Designing a minibinder against a dual OB domain-containing protein

The target is a dual OB domain-containing protein from Pasteurellaceae.

Target sequence: MSNIEDDVVILARTNMRNNRVCIGGFSLSQNKYVRLLNSSGNNMSENEAPYQIKQVYKIHYQIRSNIIAPHHEDVLVLNSSLNDVMLPRHFINLLKNLSIPNIHIKDLFAGLLNWEGEKSSGFLLESQSYYPPTSVMIAQLNHDLYLSHYEDRMYYFKDSSLNKTFEVRYVGTENLDNKKRIPSGTYIRFSLARWWDNNGRYSPKRSYLQLSGIY

Starting binder: DDAELRRLFRIAMRQPFPDGNLEAARAYQQEAERVFLRFIRALKAGTPDYEEARREILEILEKYGVDASR

Structure prediction before any mutation:
């Protein structure tokens, strides 16, 4: 069984059901995004997850043997220790060294998201032929996002040229202090949720687009 | 719809370099994603070339020593 010891920069912390958290990071040695699971392969509880954004942890982990596409970033954490906290300038330099696209929201995840009707969130269908290569990406958008007046934590872009409104929910734990606008060019972490059947109402299952970090 | 191409892309998108060669890992990832994105763009335009995409991704897997049999 292959174990890896790695320095990981924490990028995101998001709330999940049952007092669990999803922890997103960037592996400095592997040059890739990771999603931190507990050693049993479950999402971590709050007690298991001391991680805060911009902290650097030395993490001993295993690559998950039963990866479910497109969630290729899953790793099983065996132990971890805090090494450092990145200064803001160093964190931005890290982001700049990633190949960050500047694109329309419809083009996230290789343009493989589905958007229903004239206004919706984006999602993958479990049945579609091609999945994006990752379930996490950092991007800049070439347009603004605005906070919805109607749905909590929902951001949107209304594109009159396509007669569509594109929605994405913020799921991070950081308080955005009712940030009304996310400007074009902001570094944003997007993620695809786990496959969800909504208590059997979705067949096939769906993986919804989430906004999980703003930098 | 090409089951072999789907399989090859899933192999390529797994990240097979735990050995710490960061330059090779980055180059591999960039090359594989380039082939994938070009294919997806063509697919959305109604002009997919499945044979070319299979050939290109296999060449990348061979170049970087990634086992395509899995």
């Amino acid at each position: 069984m292959s174990n890896i010891e790695d320095d990981v920069v924490i990028l995101a912390r998001t709330n999940m059901r049952n007092n669990r958290v999803c922890i997103g990071g960037f592996s400095l040695s592997q040059n890739k995004y990771v999603r931190l699971l507990n050693s049993s392969g479950n999402n971590m509880s709050e007690n298991e997850a001391p991680y805060q954004i911009k902290q650097v942890y030395k993490i001993h982990y295993q690559i998950r043997s039963n990866i479910i596409a497109p969630h290729h970033e899953d790793v099983l954490v065996l132990n971890s220790s805090l090494n450092d906290v990145m200064l803001p300038r160093h964190f931005i330099n890290l982001l700049k060294n990633l190949s960050i696209p500047n694109i329309h929201i419809k083009d996230l995840f290789a343009g493989l998201l589905n958007w229903e009707g004239e206004k919706s969130s984006g999602f993958l269908l479990e049945s579609q032929s091609y999945y994006p290569p990752t379930s996490v990406m950092i991007a800049q958008l070439n347009h603004d996002l605005y906070l919805s007046h109607y749905e909590d934590r929902m951001y949107y872009f209304k594109d009159s040229s396509l007669n569509k409104t594109f929605e994405v929910r913020y799921v991070g734990t950081e308080n955005l202090d009712n940030k009304k606008r996310i400007p074009s060019g902001t570094y944003i972490r997007f993620s695809l949720a786990r496959w969800w059947d909504n208590n059997g109402r979705y067949s096939p299952k769906r993986s919804y687009l989430q906004l999980s970090g703003i930098y | 719809d090409d089951a072999e191409l789907r399989r090859l892309f899933r192999i390529a998108m797994r990240q097979p370099f735990p050995d710490g060669n960061l330059e090779a890992a980055r180059a591999y990832q960039q090359e594989a994603e380039r082939v994938f994105l070009r294919f997806i763009r063509a697919l959305k335009a109604g002009t997919p070339d499945y044979e070319e995409a299979r050939r290109e991704i296999l060449e990348i897997l061979e170049k970087y020593g990634v086992d395509a049999s899995r």

Every structure and binding effect described here is a prediction, and none has been measured.

Step 1. We begin in the binder's first helix with Leu5→Tyr and Arg6→Leu. Leu5 grazes target Tyr130, while Arg6 rests against target Ser129 and Tyr130. Predicted affinity falls sharply, so the starting design remains the incumbent, our best so far. The variant has no reliable docking arrangement, and we cannot tell which substitution is responsible.

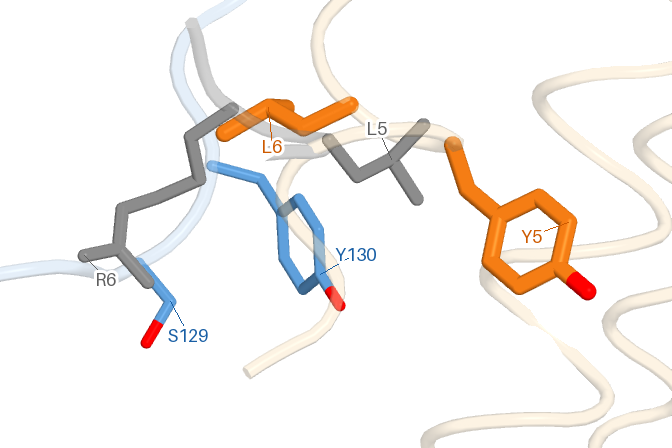
Arg6→Leu and Leu5→Tyr beside target Ser129 and Tyr130, with old side chains gray, new ones orange and target residues blue. In every panel, a dashed line is a polar contact in that particular model; a bond that most other predictions lack is treated as absent in the text.

Step 2. Next come Asp1→Glu, Phe9→Asn and, in the connecting loop, Phe17→Ile. Only Phe9 has a steady partner, target Tyr130. Computed binding goes down, and the incumbent stays. Asn9 loses that contact and the binder shifts, bringing its Arg10, Arg14 and Pro16 against target His72, Ile67 and Ile63, respectively. A small amide is probably a poor replacement for a ring against tyrosine.

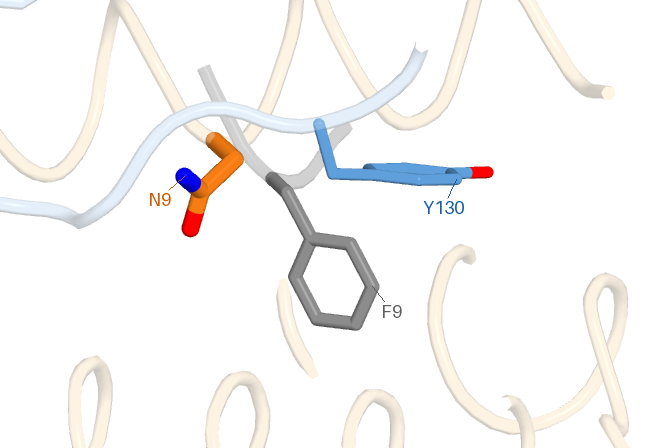
Phe9→Asn beside target Tyr130.

Step 3. In the second helix we try Phe36→Arg and Leu43→Ile. Phe36 lies against target Leu112, Pro132 and Pro133, and Leu43 against target Tyr130. The pair is predicted to be very harmful and is dropped. No dependable pose emerges. Putting a charge into a nonpolar patch is a plausible cause, though the isoleucine may contribute.

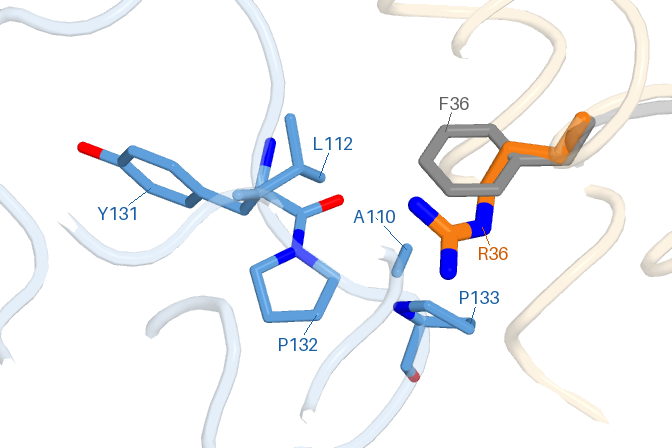
Phe36→Arg, overlaid on the earlier pose, with target Ala110, Leu112, Tyr131, Pro132 and Pro133.

Step 4. Now take Leu5→Phe and Met13→Gln, where the leucine brushes target Tyr130 and the methionine sits on target Pro133. The variant scores below the incumbent and is set aside. Yet Phe5 packs against Tyr130, and Gln13 keeps Pro133 while hydrogen bonding to the backbone of target Tyr131. These added contacts do not explain the decline.

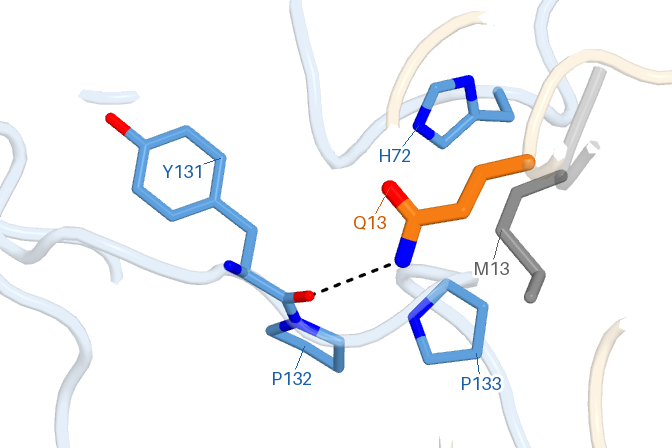
Met13→Gln among target His72, Tyr131, Pro132 and Pro133.

Step 5. We combine Arg6→Val, Phe36→Arg and Ile40→Thr. Arg6 touches target Ser129 and Tyr130, Phe36 covers target Leu112, Pro132 and Pro133, and Ile40 bridges Leu112 and Tyr130. Computed binding goes far down, and we keep none of them. The binder cannot be placed with confidence. Making neighboring hydrophobic positions polar probably undermines their packing, although no substitution is tested alone.

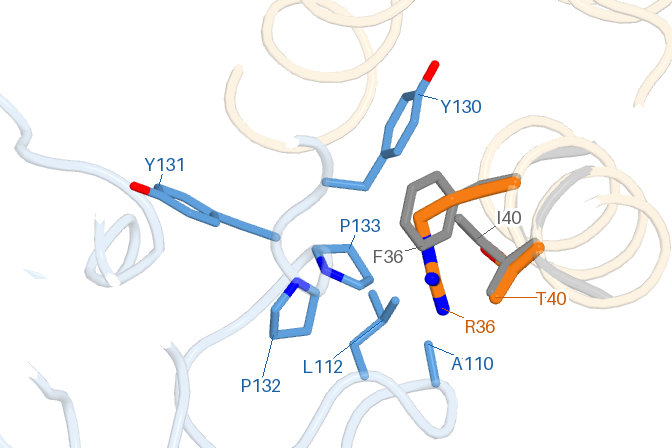
Phe36→Arg and Ile40→Thr, overlaid on the earlier pose, with target Ala110, Leu112 and Tyr130 through Pro133.

Step 6. Here the substitutions are Asp2→Asn and Lys44→Gln. Asp2 skims target Tyr130, and Lys44 hydrogen bonds to the backbone of target Gly111. They are predicted to be harmless but bring no clear gain, so the incumbent stands. Asn2 still skims Tyr130, while Gln44 bonds to the backbone of target Ala110 as well as Gly111. A neutral donor apparently serves about as well as a charged one.

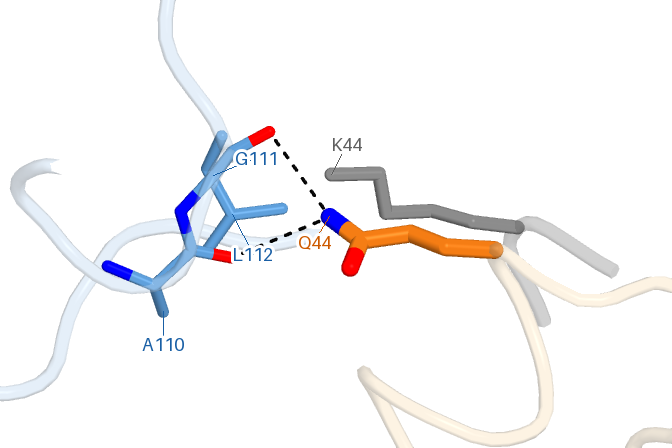
Lys44→Gln near target Ala110, Gly111 and Leu112.

Step 7. At the end of the first helix we make Met13→Ala and Arg14→Ala. Met13 contacts target Pro133, while Arg14 has no lasting partner. Predicted affinity rises, and this becomes the incumbent. Ala13 meets target His72 as well as Pro133, and Ala14 lightly touches target Lys32 and His72. Binder Arg10 gains target Ala69 and Tyr131, and binder Asp1 hydrogen bonds to target Ser129. Together, the shorter side chains may let the helix settle closer.

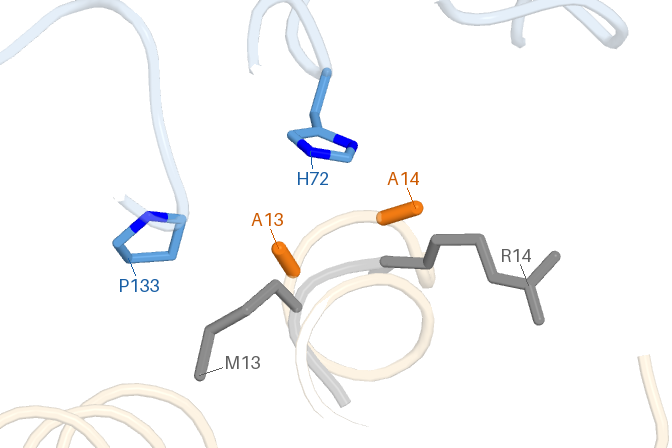
Met13→Ala and Arg14→Ala beside target His72 and Pro133.

Step 8. To that design we add Asp2→Glu, Leu5→Phe and Phe36→Trp. Asp2 and Leu5 only graze target Tyr130, whereas Phe36 now contacts target Ala110, Leu112, Pro132 and Pro133. The variant scores far below the incumbent and is discarded. Its placement is uncertain. Tryptophan may be too large for this patch, but Phe5 has also appeared in an earlier decline.

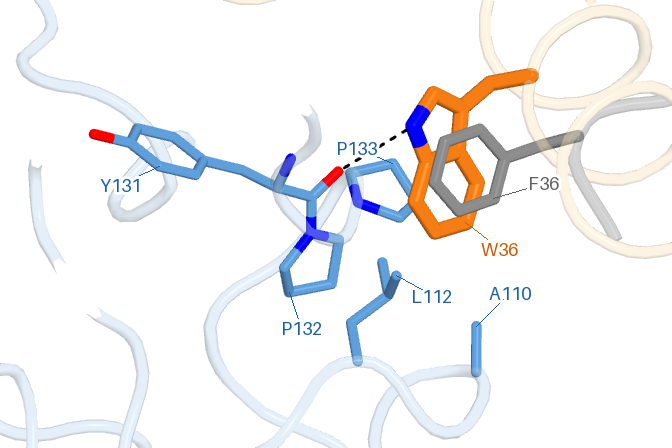
Phe36→Trp with target Ala110, Leu112, Tyr131, Pro132 and Pro133.

Step 9. Consider Asp19→Glu in the loop and Ala25→Glu in the second helix. Asp19 has no steady target contact, and Ala25 brushes target Gln30 and Asn31. The pair is predicted to be harmful, leaving the incumbent in place. Glu19 remains free, and Glu25 only grazes target Gln30 and Lys32. Binder Phe17 and Gln29 lose hydrogen bonds to target Gln30, and binder Leu22 leaves Asn31, suggesting that the longer, charged residue at 25 disturbs this edge.

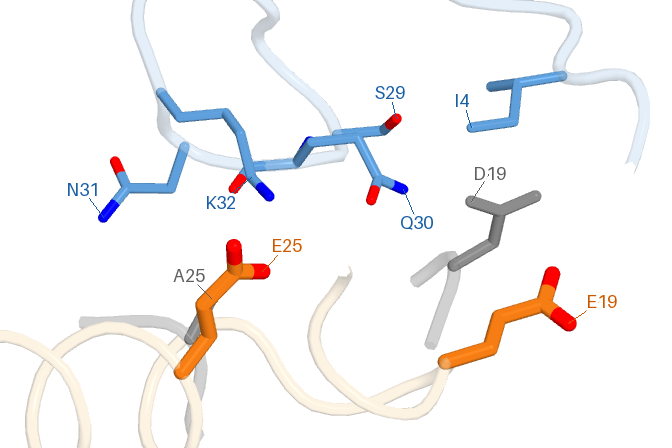
Ala25→Glu and Asp19→Glu with target Ile4, Ser29, Gln30, Asn31 and Lys32.

Step 10. We pair Ala13→Leu with Phe36→Trp. Ala13 sits against target His72 and Pro133, and Phe36 against target Ala110, Leu112, Pro132 and Pro133. Predicted affinity falls steeply, and neither is kept. Trp36 retains the old partners, but Leu13 loses His72. Binder Phe9 also comes off target Tyr130, and binder Arg10 off target Ala69. The added bulk seems to prop the first helix away.

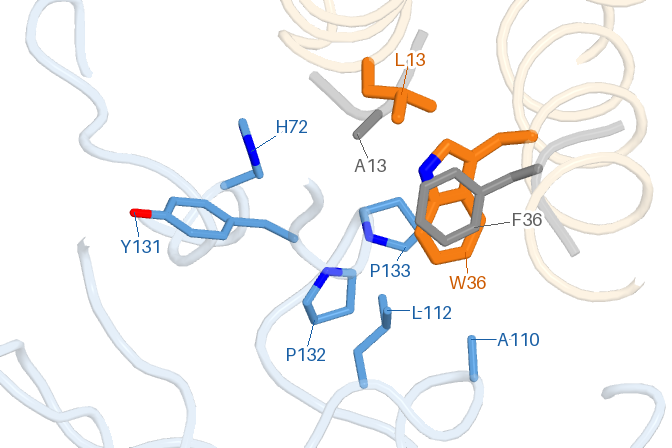
Phe36→Trp and Ala13→Leu with target His72, Ala110, Leu112, Tyr131, Pro132 and Pro133.

Step 11. This step brings Arg6→Gln, Arg10→Thr and Leu43→Tyr. On the target, Arg6 touches Ser129 and Tyr130, Arg10 touches Ala69 and Tyr131, and Leu43 touches Tyr130. Computed binding goes up, and all three carry forward. Gln6 packs against Tyr130 and hydrogen bonds to the Tyr131 backbone, Thr10 skims Ala69, and Tyr43 stays on Tyr130. Binder Asp2 now packs and hydrogen bonds there too, although binder Phe36 loses target Leu112. A better fit around Tyr130 is the likely shared benefit.

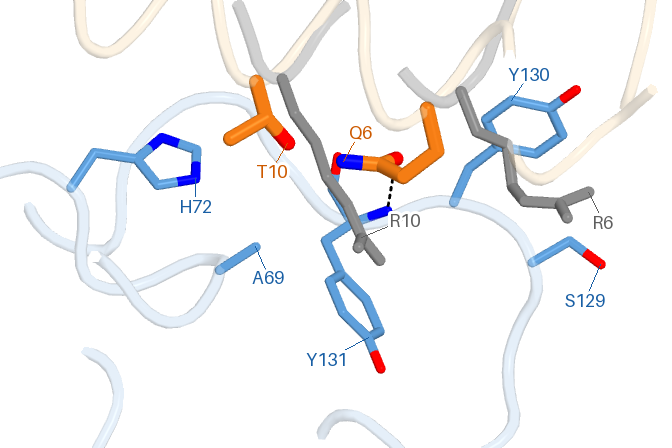
Arg6→Gln and Arg10→Thr with target Ala69, His72, Ser129, Tyr130 and Tyr131.

Step 12. We revisit those helix positions with Gln6→Phe and Thr10→Glu. Gln6 holds target Tyr130 and the Tyr131 backbone, while Thr10 just reaches target Ala69. Predicted affinity falls, so we retain the incumbent. Phe6 lies against the tyrosines but cannot make glutamine's hydrogen bond, and Glu10 meets target His72. Binder Asp2 loses target Ser129, and binder Leu5 loses Tyr130. Extra aromatic surface may not repay the lost polar anchor.

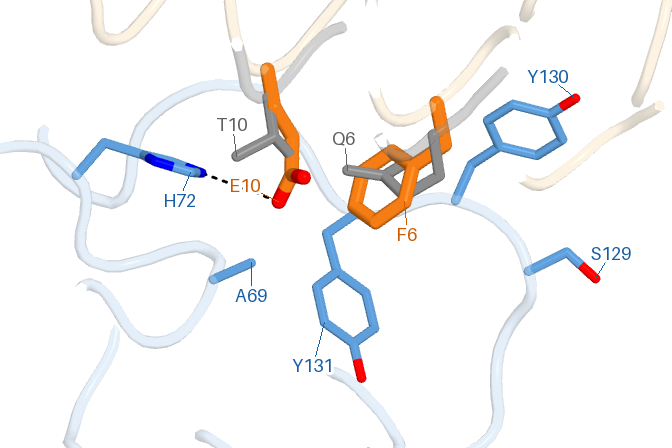
Gln6→Phe and Thr10→Glu with target Ala69, His72, Ser129, Tyr130 and Tyr131.

Step 13. Early in the second helix we try Leu22→Pro and Gln29→Asn. Both old residues rest on target Asn31, and Gln29 hydrogen bonds to its side chain and to the backbone of target Gln30 and Asn31. Computed binding holds about level, and the incumbent is unchanged. Pro22 grazes target Leu28, Ser29 and Asn31. Asn29 touches target Lys32 and preserves the backbone bonds, which may be why the shorter amide is tolerated.

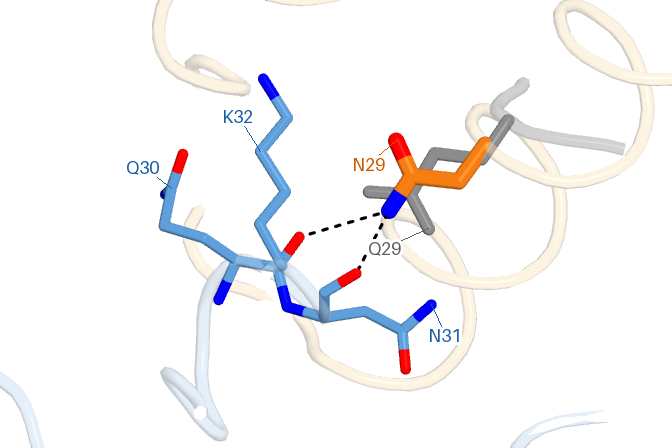
Gln29→Asn beside target Gln30, Asn31 and Lys32.

Step 14. Now come Ala14→Ser and Phe17→Val. In the incumbent, Ala14 leans on target His72 and bonds through its backbone to target Lys32, while the Phe17 backbone bonds to target Gln30. The pair is predicted to be helpful and gives us a new incumbent. Ser14 keeps alanine's contacts and adds target Ile67, whereas Val17 has no steady partner. Serine may fill the space a little better, though the loop substitution could also matter.

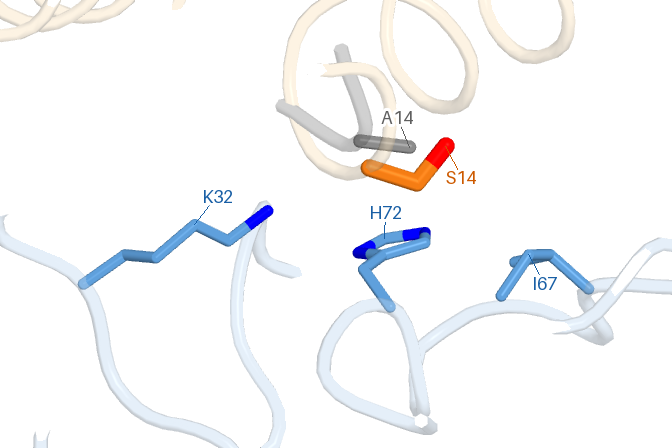
Ala14→Ser with target Lys32, Ile67 and His72.

Step 15. We make Phe9→Ala, Ala13→Leu and Ser14→Asp. Phe9 lies on target Tyr130. Ala13 and Ser14 bond through their backbones to target Lys32 and share target His72, also touching target Pro133 and Ile67, respectively. This variant scores far below the incumbent and is dropped. Asp14 forms a salt bridge with Lys32, but Ala9 leaves Tyr130, Leu13 keeps only Pro133, and the backbone bonds disappear. The charge pair apparently cannot make up for the lost fit.

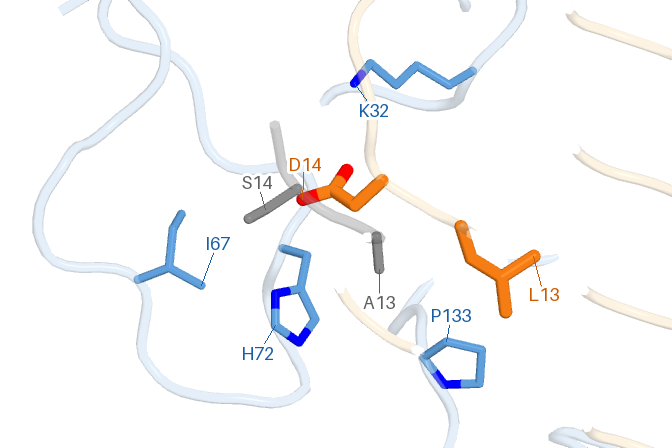
Ser14→Asp and Ala13→Leu with target Lys32, Ile67, His72 and Pro133.

Step 16. We introduce Ala13→Phe, Ala25→Trp and Gln29→Phe. Ala13 nestles by target Lys32, His72 and Pro133, Ala25 brushes target Gln30, and Gln29 hydrogen bonds to target Gln30 and Asn31. Computed binding goes down sharply, and the incumbent survives. No trustworthy pose is found. Large rings probably crowd these sites, and phenylalanine cannot supply glutamine's hydrogen bonds.

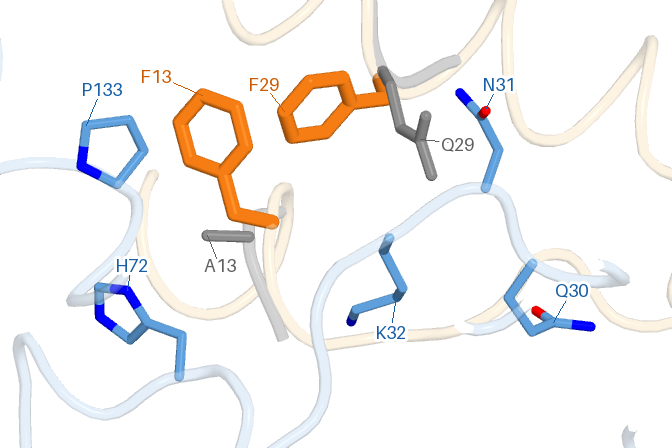
Gln29→Phe and Ala13→Phe, overlaid on the earlier pose, with target Gln30, Asn31, Lys32, His72 and Pro133.

The best design is the one from step 14, which has a confidently modelled interface and far better predicted binding than the start. It carries Arg6→Gln, Arg10→Thr, Met13→Ala, Arg14→Ser, Phe17→Val and Leu43→Tyr.

Final binder: DDAELQRLFTIAASQPVPDGNLEAARAYQQEAERVFLRFIRAYKAGTPDYEEARREILEILEKYGVDASR

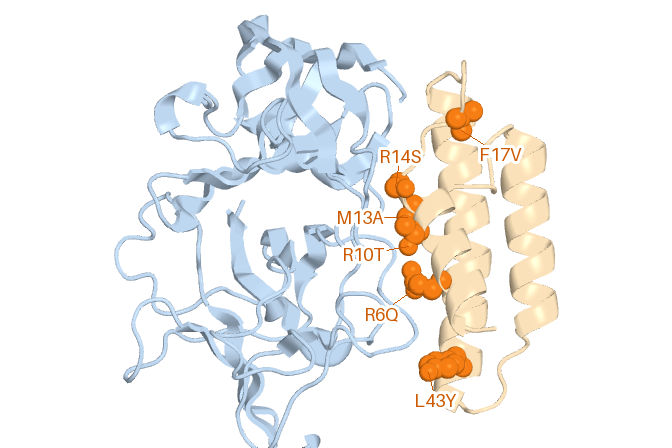
The final complex, with the target pale blue, the binder pale orange and side chains that differ from the start as orange spheres.

So what does this target want? The predictions favor surrounding its Tyr130 with nonpolar and aromatic side chains, here binder Leu5, Phe9, Phe39, Ile40 and Tyr43, and covering its Pro132 and Pro133 with binder Phe36. Beside that core they favor hydrogen bonding groups: binder Asp2 to target Tyr130, Gln6 to the target's Tyr131 backbone, Thr10 to target His72, an amide at 29 to the target's Gln30 and Asn31 backbone, and a donor at 44 to the backbone around target Ala110. They also favor small residues at binder positions 13 and 14, where the helix approaches target Lys32 and His72.

The predictions argue against arginine or tryptophan at binder position 36, removing the ring at 9, and bulk at 13 or 25. Because substitutions always came in groups, these preferences are inferences, firmest where the same pattern recurs in different company.